Scientist: The target is an archaeal MIP18 family-like domain-containing protein, with this sequence: MSQDLQLTRRQIFDELTKIVDPEIGVSIMELELIDKVDIDKGKVNVDLHLTSPFCPAVFGFKIAQDVRDNIFKVDGIKDVKVNVSNHFMAEAINKQVNESKKPSEQKEEKQEAKNENKKQAED

The starting minibinder is: SDDDDEEFMAFLLELMEEVMARYRMMQELAKSVSDPGYKRVIERKLRRYYEMMVELFVMYLRARRRRSQ

Predicted complex (target, then binder):
């Protein structure tokens, strides 16, 4: 395992500790919701479970979204997929979270739009 | 695509209904609680639910804006 991979892994887990379950108010790491974190060439797959299969789906969505968004803050991350389990709406949560545009694509789209506006104004 | 944003908007509306229901339930619970410690816990939950509602609403508005472009 390269030193860059070890640093990246540590930074990912540091970000995960900041995420709290919005219903319980306790870190998802303290609740042991994270089952697996796989990192391969900047692509991260996170398996997590919810403690109640029948709780409001909004809490699962918020946690999954926070996991994906916070991991994207780490340098060198190209993609993040989250796989929620143990919830009746897990498929819908996974679809909606993982189909959101990644931050790098959103920034590139905004940068391209700004560059087109600057070019037009400078002409 | 417009279809993807429309599906996302419908999903977000379902989640917002869940948060609102939880918020109202917690408001009703607060009426029956006199202990200051329990009131403080309920107040924190209400703030958290309000913040979640705002976040969901912002996502909804962004999806609506994308759909109409």
């Amino acid at each position: 395992m390269s030193q860059d991979l070890q640093l990246t892994r540590r930074q990912i887990f540091d970000e995960l500790t900041k995420i709290v379950d919005p219903e319980i108010g306790v870190s998802i790491m303290e609740l042991e919701l994270i089952d697996k974190v796989d990192i391969d060439k900047g692509k991260v797959n996170v398996d997590l479970h919810l403690t109640s299969p029948f709780c409001p789906a909004v809490f699962g969505f918020k946690i999954a979204q926070d996991v994906r968004d916070n991991i994207f803050k780490v340098d060198g991350i190209k993609d993040v997929k989250v796989n929620v389990s143990n919830h009746f709406m897990a498929e819908a949560i996974n679809k909606q979270v993982n189909e959101s545009k990644k931050p790098s694509e959103q920034k590139e789209e905004k940068q391209e739009a700004k560059n087109e506006n600057k070019k037009q104004a400078e002409d | 695509s417009d279809d993807d944003d429309e599906e996302f908007m419908a999903f977000l509306l379902e989640l917002m209904e869940e948060v609102m229901a939880r918020y109202r339930m917690m408001q009703e619970l607060a009426k029956s609680v006199s202990d200051p410690g329990y009131k403080r816990v309920i107040e924190r939950k209400l703030r958290r639910y309000y913040e979640m509602m705002v976040e969901l609403f912002v996502m909804y508005l962004r999806a609506r804006r994308r759909r109409s472009q």

Colleague: The structures and the effects of every sequence change are computed, not measured.

Scientist: The binder's Met59, in its second helix, rests against the target's Phe61 and Gln65. Is the interaction likely to be reinforced by M59L?

Colleague: No, likely left as is. Leucine loses Gln65 but keeps Phe61, suggesting that the hydrophobic contact matters more. The starting sequence remains the working design.

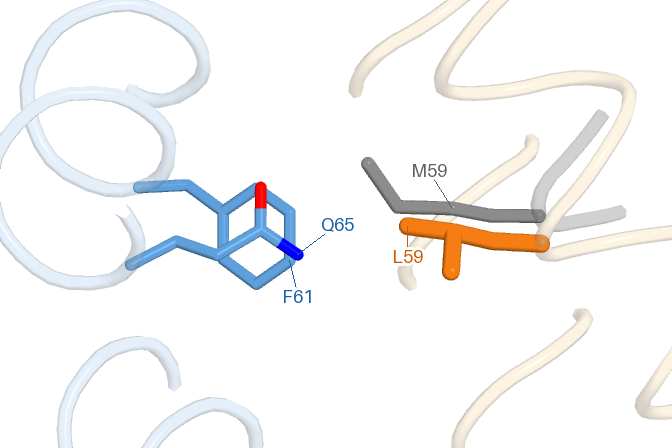
M59L near the target's Phe61 and Gln65, with the old side chain gray, the new one orange and target residues blue. The close-ups each come from a single predicted structure, whose polar contacts are dashed; some don't hold up in repeat predictions, and the text doesn't count them.

Scientist: The binder's Glu7 forms a salt bridge with the target's Lys95, Leu12 grazes Phe61, and Tyr49 hydrogen-bonds to Glu23 while lying against Phe59. Is binding diminished in the E7K, L12Y, Y49F variant?

Colleague: Yes, predicted binding is diminished, and no reliable pose emerges. Lysine could repel the target's Lys95, and phenylalanine lacks the hydrogen-bonding hydroxyl, but the effects can't be separated. None is kept.

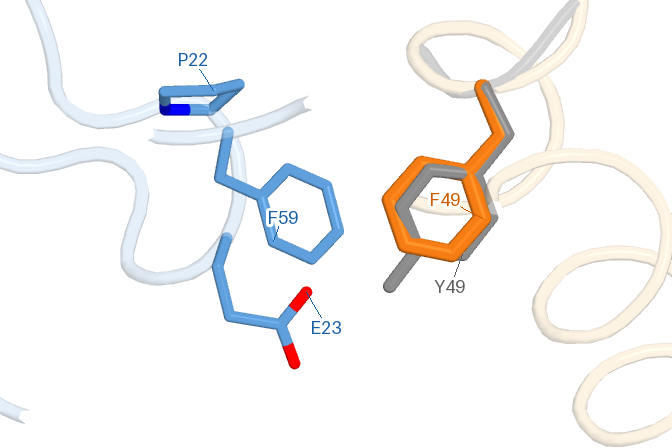
Y49F, laid onto the earlier pose, with the target's Pro22, Glu23 and Phe59.

Scientist: Leu15, in the binder's first helix, nestles against the target's Ala57, Val58 and Phe61. What happens to binding with L15V?

Colleague: It likely goes down, and the pose becomes uncertain. Valine is shorter and less suited to a helix, so it probably fits this hydrophobic patch poorly. Leu15 stays.

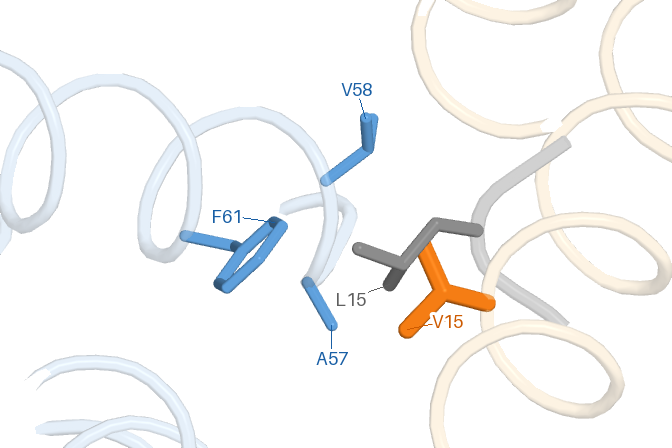
L15V beside the target's Ala57, Val58 and Phe61.

Scientist: The binder's Glu18 touches the target's Pro56 and Ala57 and hydrogen-bonds to the backbone of Ala57 and Val58. Its Arg22 pairs with Glu23 and leans on Pro56 and Phe59. Do E18D and R22L, with E7N at the Lys95 salt bridge, reinforce the interaction?

Colleague: No, they likely undermine it, leaving no dependable pose. Aspartate may fall short of that backbone, and the other replacements remove salt-bridging charges. Any could contribute, and all are dropped.

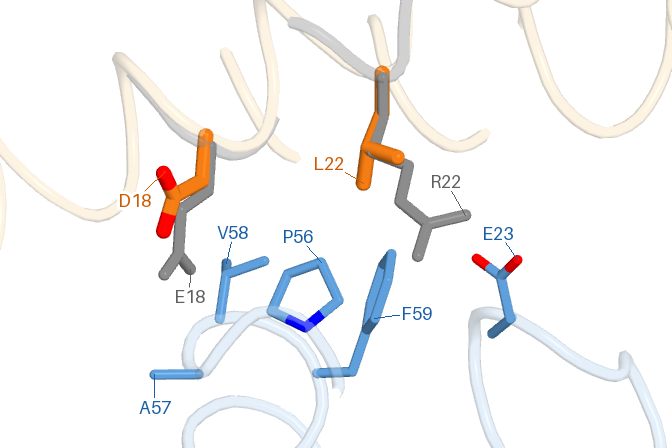
E18D and R22L, laid onto the earlier pose, with the target's Glu23, Pro56, Ala57, Val58 and Phe59.

Scientist: Glu55, in the binder's second helix, forms a salt bridge with the target's Lys62. Is binding diminished in the E55D variant?

Colleague: No; it is predicted to be enhanced. The shorter aspartate keeps the charge yet hardly reaches Lys62, so the contacts don't explain the gain. E55D enters the working design.

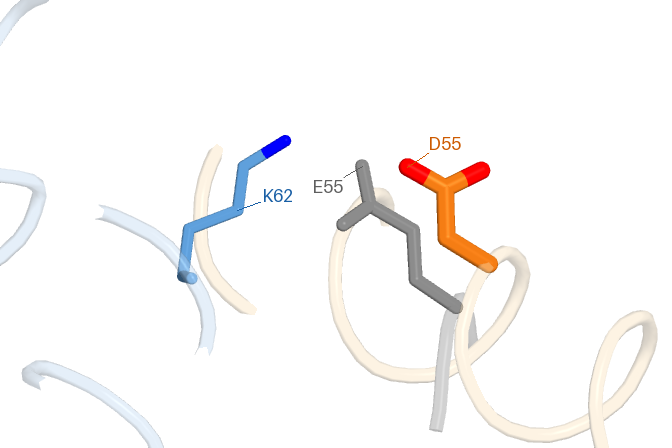
E55D next to the target's Lys62.

Scientist: The binder's Phe11 sits against the target's Phe61, Ala92, Ile93 and Gln96. Leu12 now also meets Phe61, and Lys45 brushes Glu23. What happens with F11W, L12F and K45F?

Colleague: Binding likely goes down sharply, with no trustworthy pose. Larger neighboring rings may crowd the surface around the target's Phe61, though losing the lysine could matter too. The working design is unchanged.

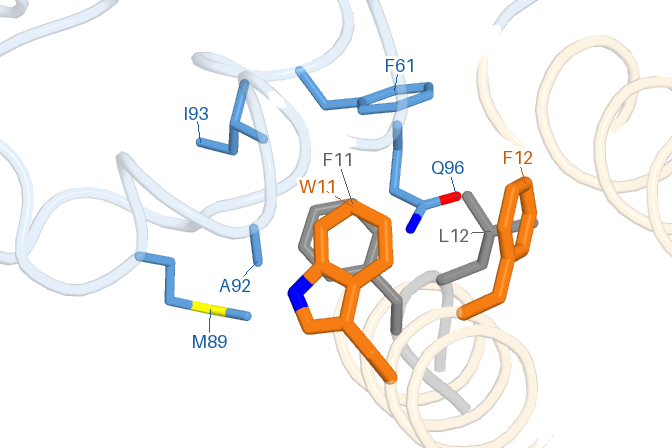
F11W and L12F with the target's Phe61, Met89, Ala92, Ile93 and Gln96.

Scientist: The binder's Arg48 lies against Pro22, in a target loop, and hydrogen-bonds to its backbone. Is the interaction likely to be reinforced by R48Q?

Colleague: No, likely undermined. Glutamine makes no lasting contact. The binder's Glu7 gains packing against Lys95, but its Glu18, Arg22 and Met52 lose packing with the target's Val58, Phe59 and Pro22, respectively. That wider loosening may be the cost, and Arg48 stays.

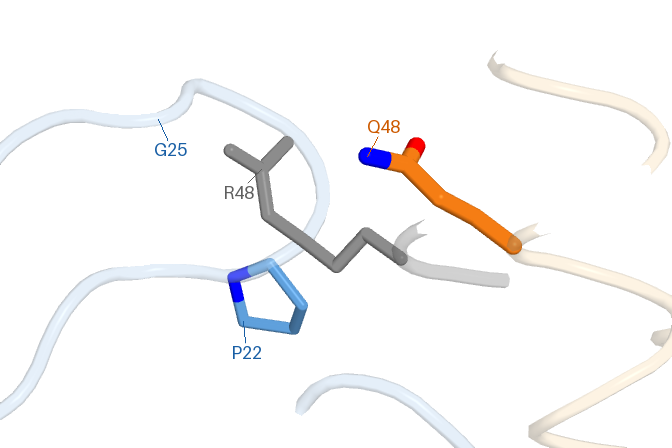
R48Q near the target's Pro22 and Gly25.

Scientist: Late in the second helix, the binder's Arg66 touches the target's oppositely charged Glu109 and like-charged Lys101, forming a salt bridge with the former. Is binding diminished by R66N?

Colleague: No, it is predicted to be undiminished, at about the same level. Asparagine has no stable partner, so perhaps the lost attraction and repulsion offset each other. It isn't adopted.

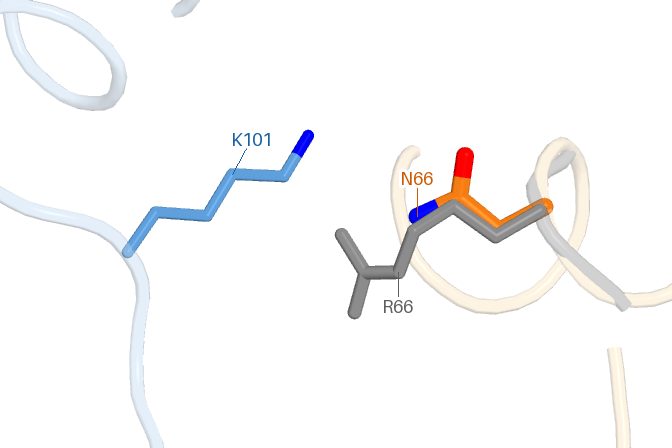
R66N and the target's Lys101, with the old binder laid onto the new pose.

Scientist: Back to the binder's Arg48, on the target's Pro22. What happens to binding in the R48I variant?

Colleague: It likely stays put. Isoleucine only skims Pro22, while the binder's Tyr49 regains a hydrogen bond to Glu23, which may compensate. So arginine's backbone bond seems dispensable, and its loss alone can't explain the glutamine result. The working design still keeps Arg48.

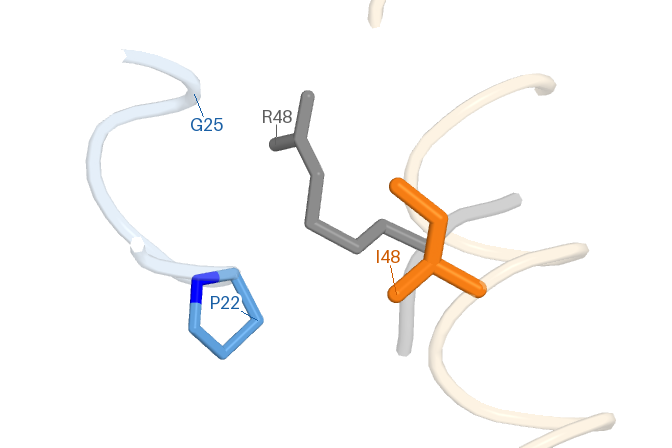
R48I near the target's Pro22 and Gly25.

Scientist: The binder's Glu7 pairs with the target's Lys95, Glu18 holds the Pro56 to Val58 stretch, and Met59 contacts Phe61 and Gln65. Do E7L, E18W and M59Y reinforce the interaction?

Colleague: No, they likely undermine it severely, and no pose is convincing. Tryptophan can't accept backbone hydrogen bonds as glutamate does, leucine can't form a salt bridge, and tyrosine adds bulk. The share of each is unknown, and none carries forward.

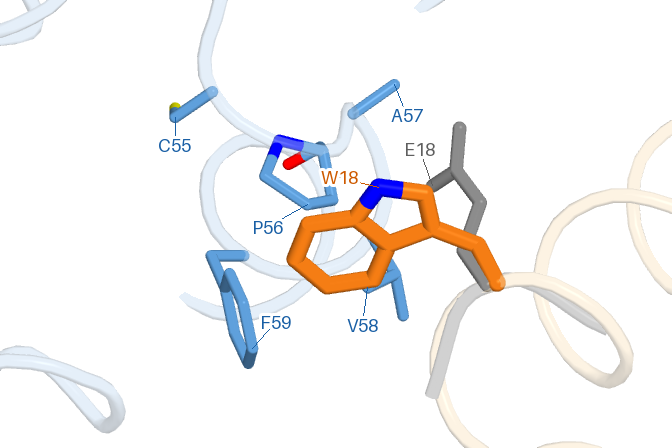
E18W, laid onto the earlier pose, with the target's Cys55, Pro56, Ala57, Val58 and Phe59.

Scientist: Is binding diminished by L15Y, where the binder's leucine meets the target's Ala57, Val58 and Phe61?

Colleague: Yes, diminished in the prediction. The binder adopts a different pose in which tyrosine has no consistent contact. With both smaller valine and larger tyrosine losing ground, the patch seems to suit leucine's size and shape. Leu15 remains.

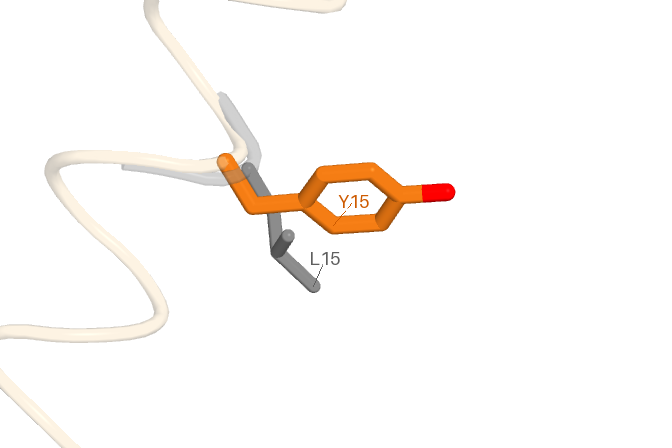
L15Y with the old binder laid onto the new pose, and no target residue close enough to draw.

Scientist: Phe8, early in the binder's first helix, rests on the target's Gln96. What happens to binding in the F8R variant?

Colleague: It likely goes up substantially. Arginine still lies along Gln96, and adds hydrogen bonds to its side chain and backbone and to the target's Ser100. This polar spot probably rewards a long hydrogen-bond donor over a ring. Elsewhere, the binder's Arg62 takes over from Arg66 in pairing with Glu109, and its Asp4 no longer sits near the like-charged Glu99. F8R joins the working design.

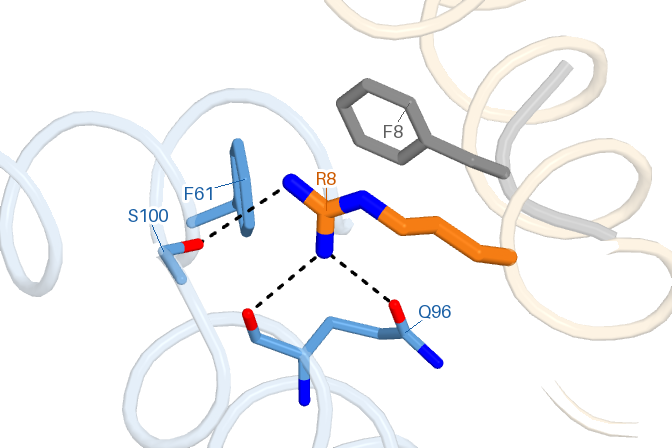
F8R with the target's Phe61, Gln96 and Ser100.

Scientist: The binder's Glu14 grazes the target's Met89, Val19 touches Val58, and Asp55 now forms a salt bridge with Lys110. Is the interaction reinforced by E14N, V19D and D55E?

Colleague: No, likely undermined badly, with no credible pose. V19D puts a charge against a hydrophobic surface, which is usually costly, and D55E reverses an earlier gain. No replacement can be singled out, and all are discarded.

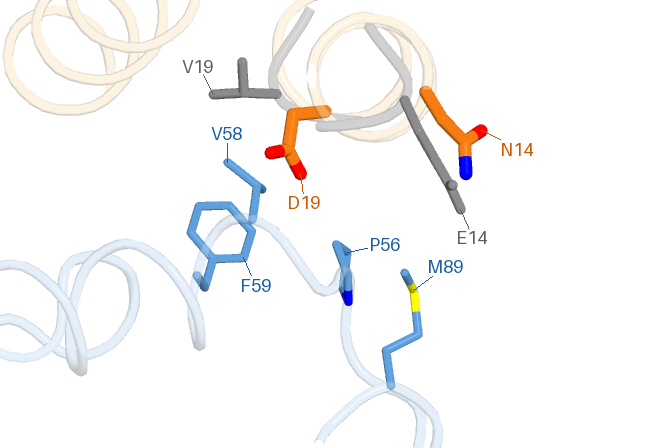
V19D and E14N, laid onto the earlier pose, with the target's Pro56, Val58, Phe59 and Met89.

Scientist: The binder's own Val58 touches the target's Lys110. Is binding diminished in the V58E variant?

Colleague: No, expected binding is essentially the same. Glutamate could pair with lysine in principle, but it finds no persistent contact, suggesting this position contributes little. Valine stays.

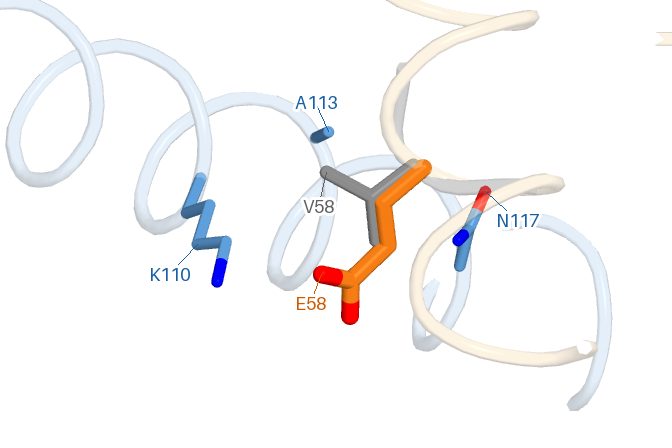
The binder's V58E with the target's Lys110, Ala113 and Asn117.

Scientist: The binder's Arg8 bonds to the target's Gln96 and Ser100, Leu15 covers Ala57, Val58 and Phe61, and Glu18 holds the nearby backbone. What happens with R8K, L15P and E18R?

Colleague: Binding likely drops steeply. The pose changes, and none of the new residues holds a contact. Proline probably disrupts the helix, arginine can't accept glutamate's hydrogen bonds, and lysine offers fewer donors than arginine. The causes are entangled, and nothing is kept.

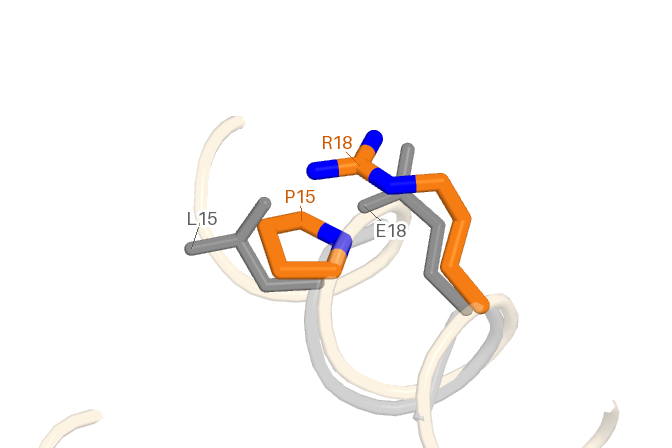
E18R and L15P with the old binder laid onto the new pose, and no target residue close enough to draw.

Scientist: The binder's Arg22 pairs with the target's Glu23 and touches Pro56 and Phe59. Its Phe57 brushes Asn117, and its Arg62 pairs with Glu109 and bonds to the Gln106 backbone. Do R22S, F57I and R62L reinforce the interaction?

Colleague: Yes, they likely do. Ser22 scarcely reaches Phe59 and Ile57 has no regular partner, but Leu62 settles against the target's Glu109 and Lys110. The binder's Arg65 gains packing with Ala113 and a salt bridge with Glu116, while Arg66 pairs with Glu109 again. A better fit along this target helix may outweigh the lost bonds, though no single replacement earns the credit. All are kept.

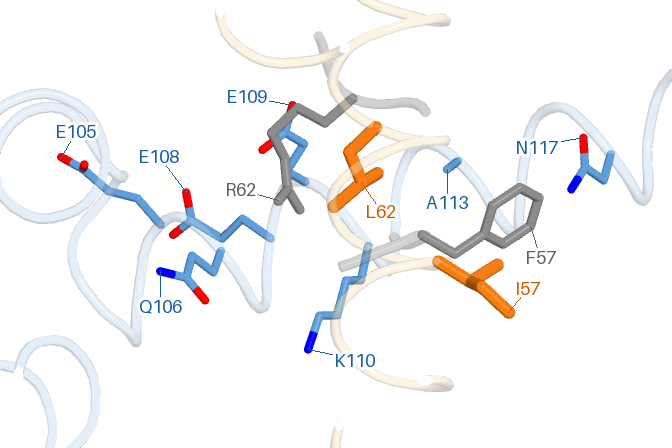
R62L and F57I with the target's Glu105, Gln106, Glu108, Glu109, Lys110, Ala113 and Asn117.

Scientist: Which design comes out best overall?

Colleague: This latest one, carrying F8R, R22S, E55D, F57I and R62L. It is predicted to bind far better than the start, with a confidently modelled interface. Its sequence is: SDDDDEERMAFLLELMEEVMASYRMMQELAKSVSDPGYKRVIERKLRRYYEMMVDLIVMYLLARRRRSQ

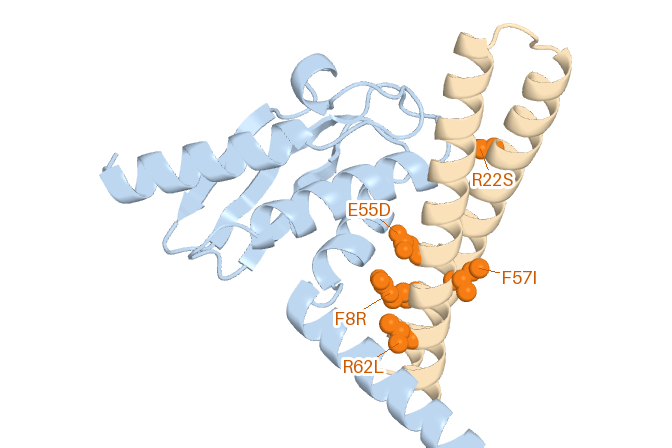
The final complex, with the target pale blue, the binder pale orange and side chains that differ from the start as orange spheres.

Scientist: What does this target want from a binder?

Colleague: The predictions favor a hydrophobic center, with the binder's Phe11, Leu15, Val19, Tyr49, Met52, Leu56 and Met59 covering the target surface around Val58, Phe59, Phe61 and Ile93. Leucine is preferred at binder position 15 and tolerated at 59.

Around that center, they favor arginine at binder position 8 for the target's Gln96 and Ser100, the clearest single gain, and aspartate over glutamate at 55. Glu18 appears to anchor the target's backbone and Glu7 pairs with Lys95, although both were only replaced in combinations. Position 48 accepts arginine or isoleucine, while glutamine fares worse. Leu62 and Arg65 suit the target's helix from Glu109 to Glu116, but the salt bridges of the binder's Arg22, Arg62 and Arg66 seem expendable.

The predictions argue against shrinking or enlarging Leu15. Less certainly, since these changes came in groups, they also discourage extra aromatic bulk near the target's Phe61, a charge against its Val58, and proline within the binder's first helix.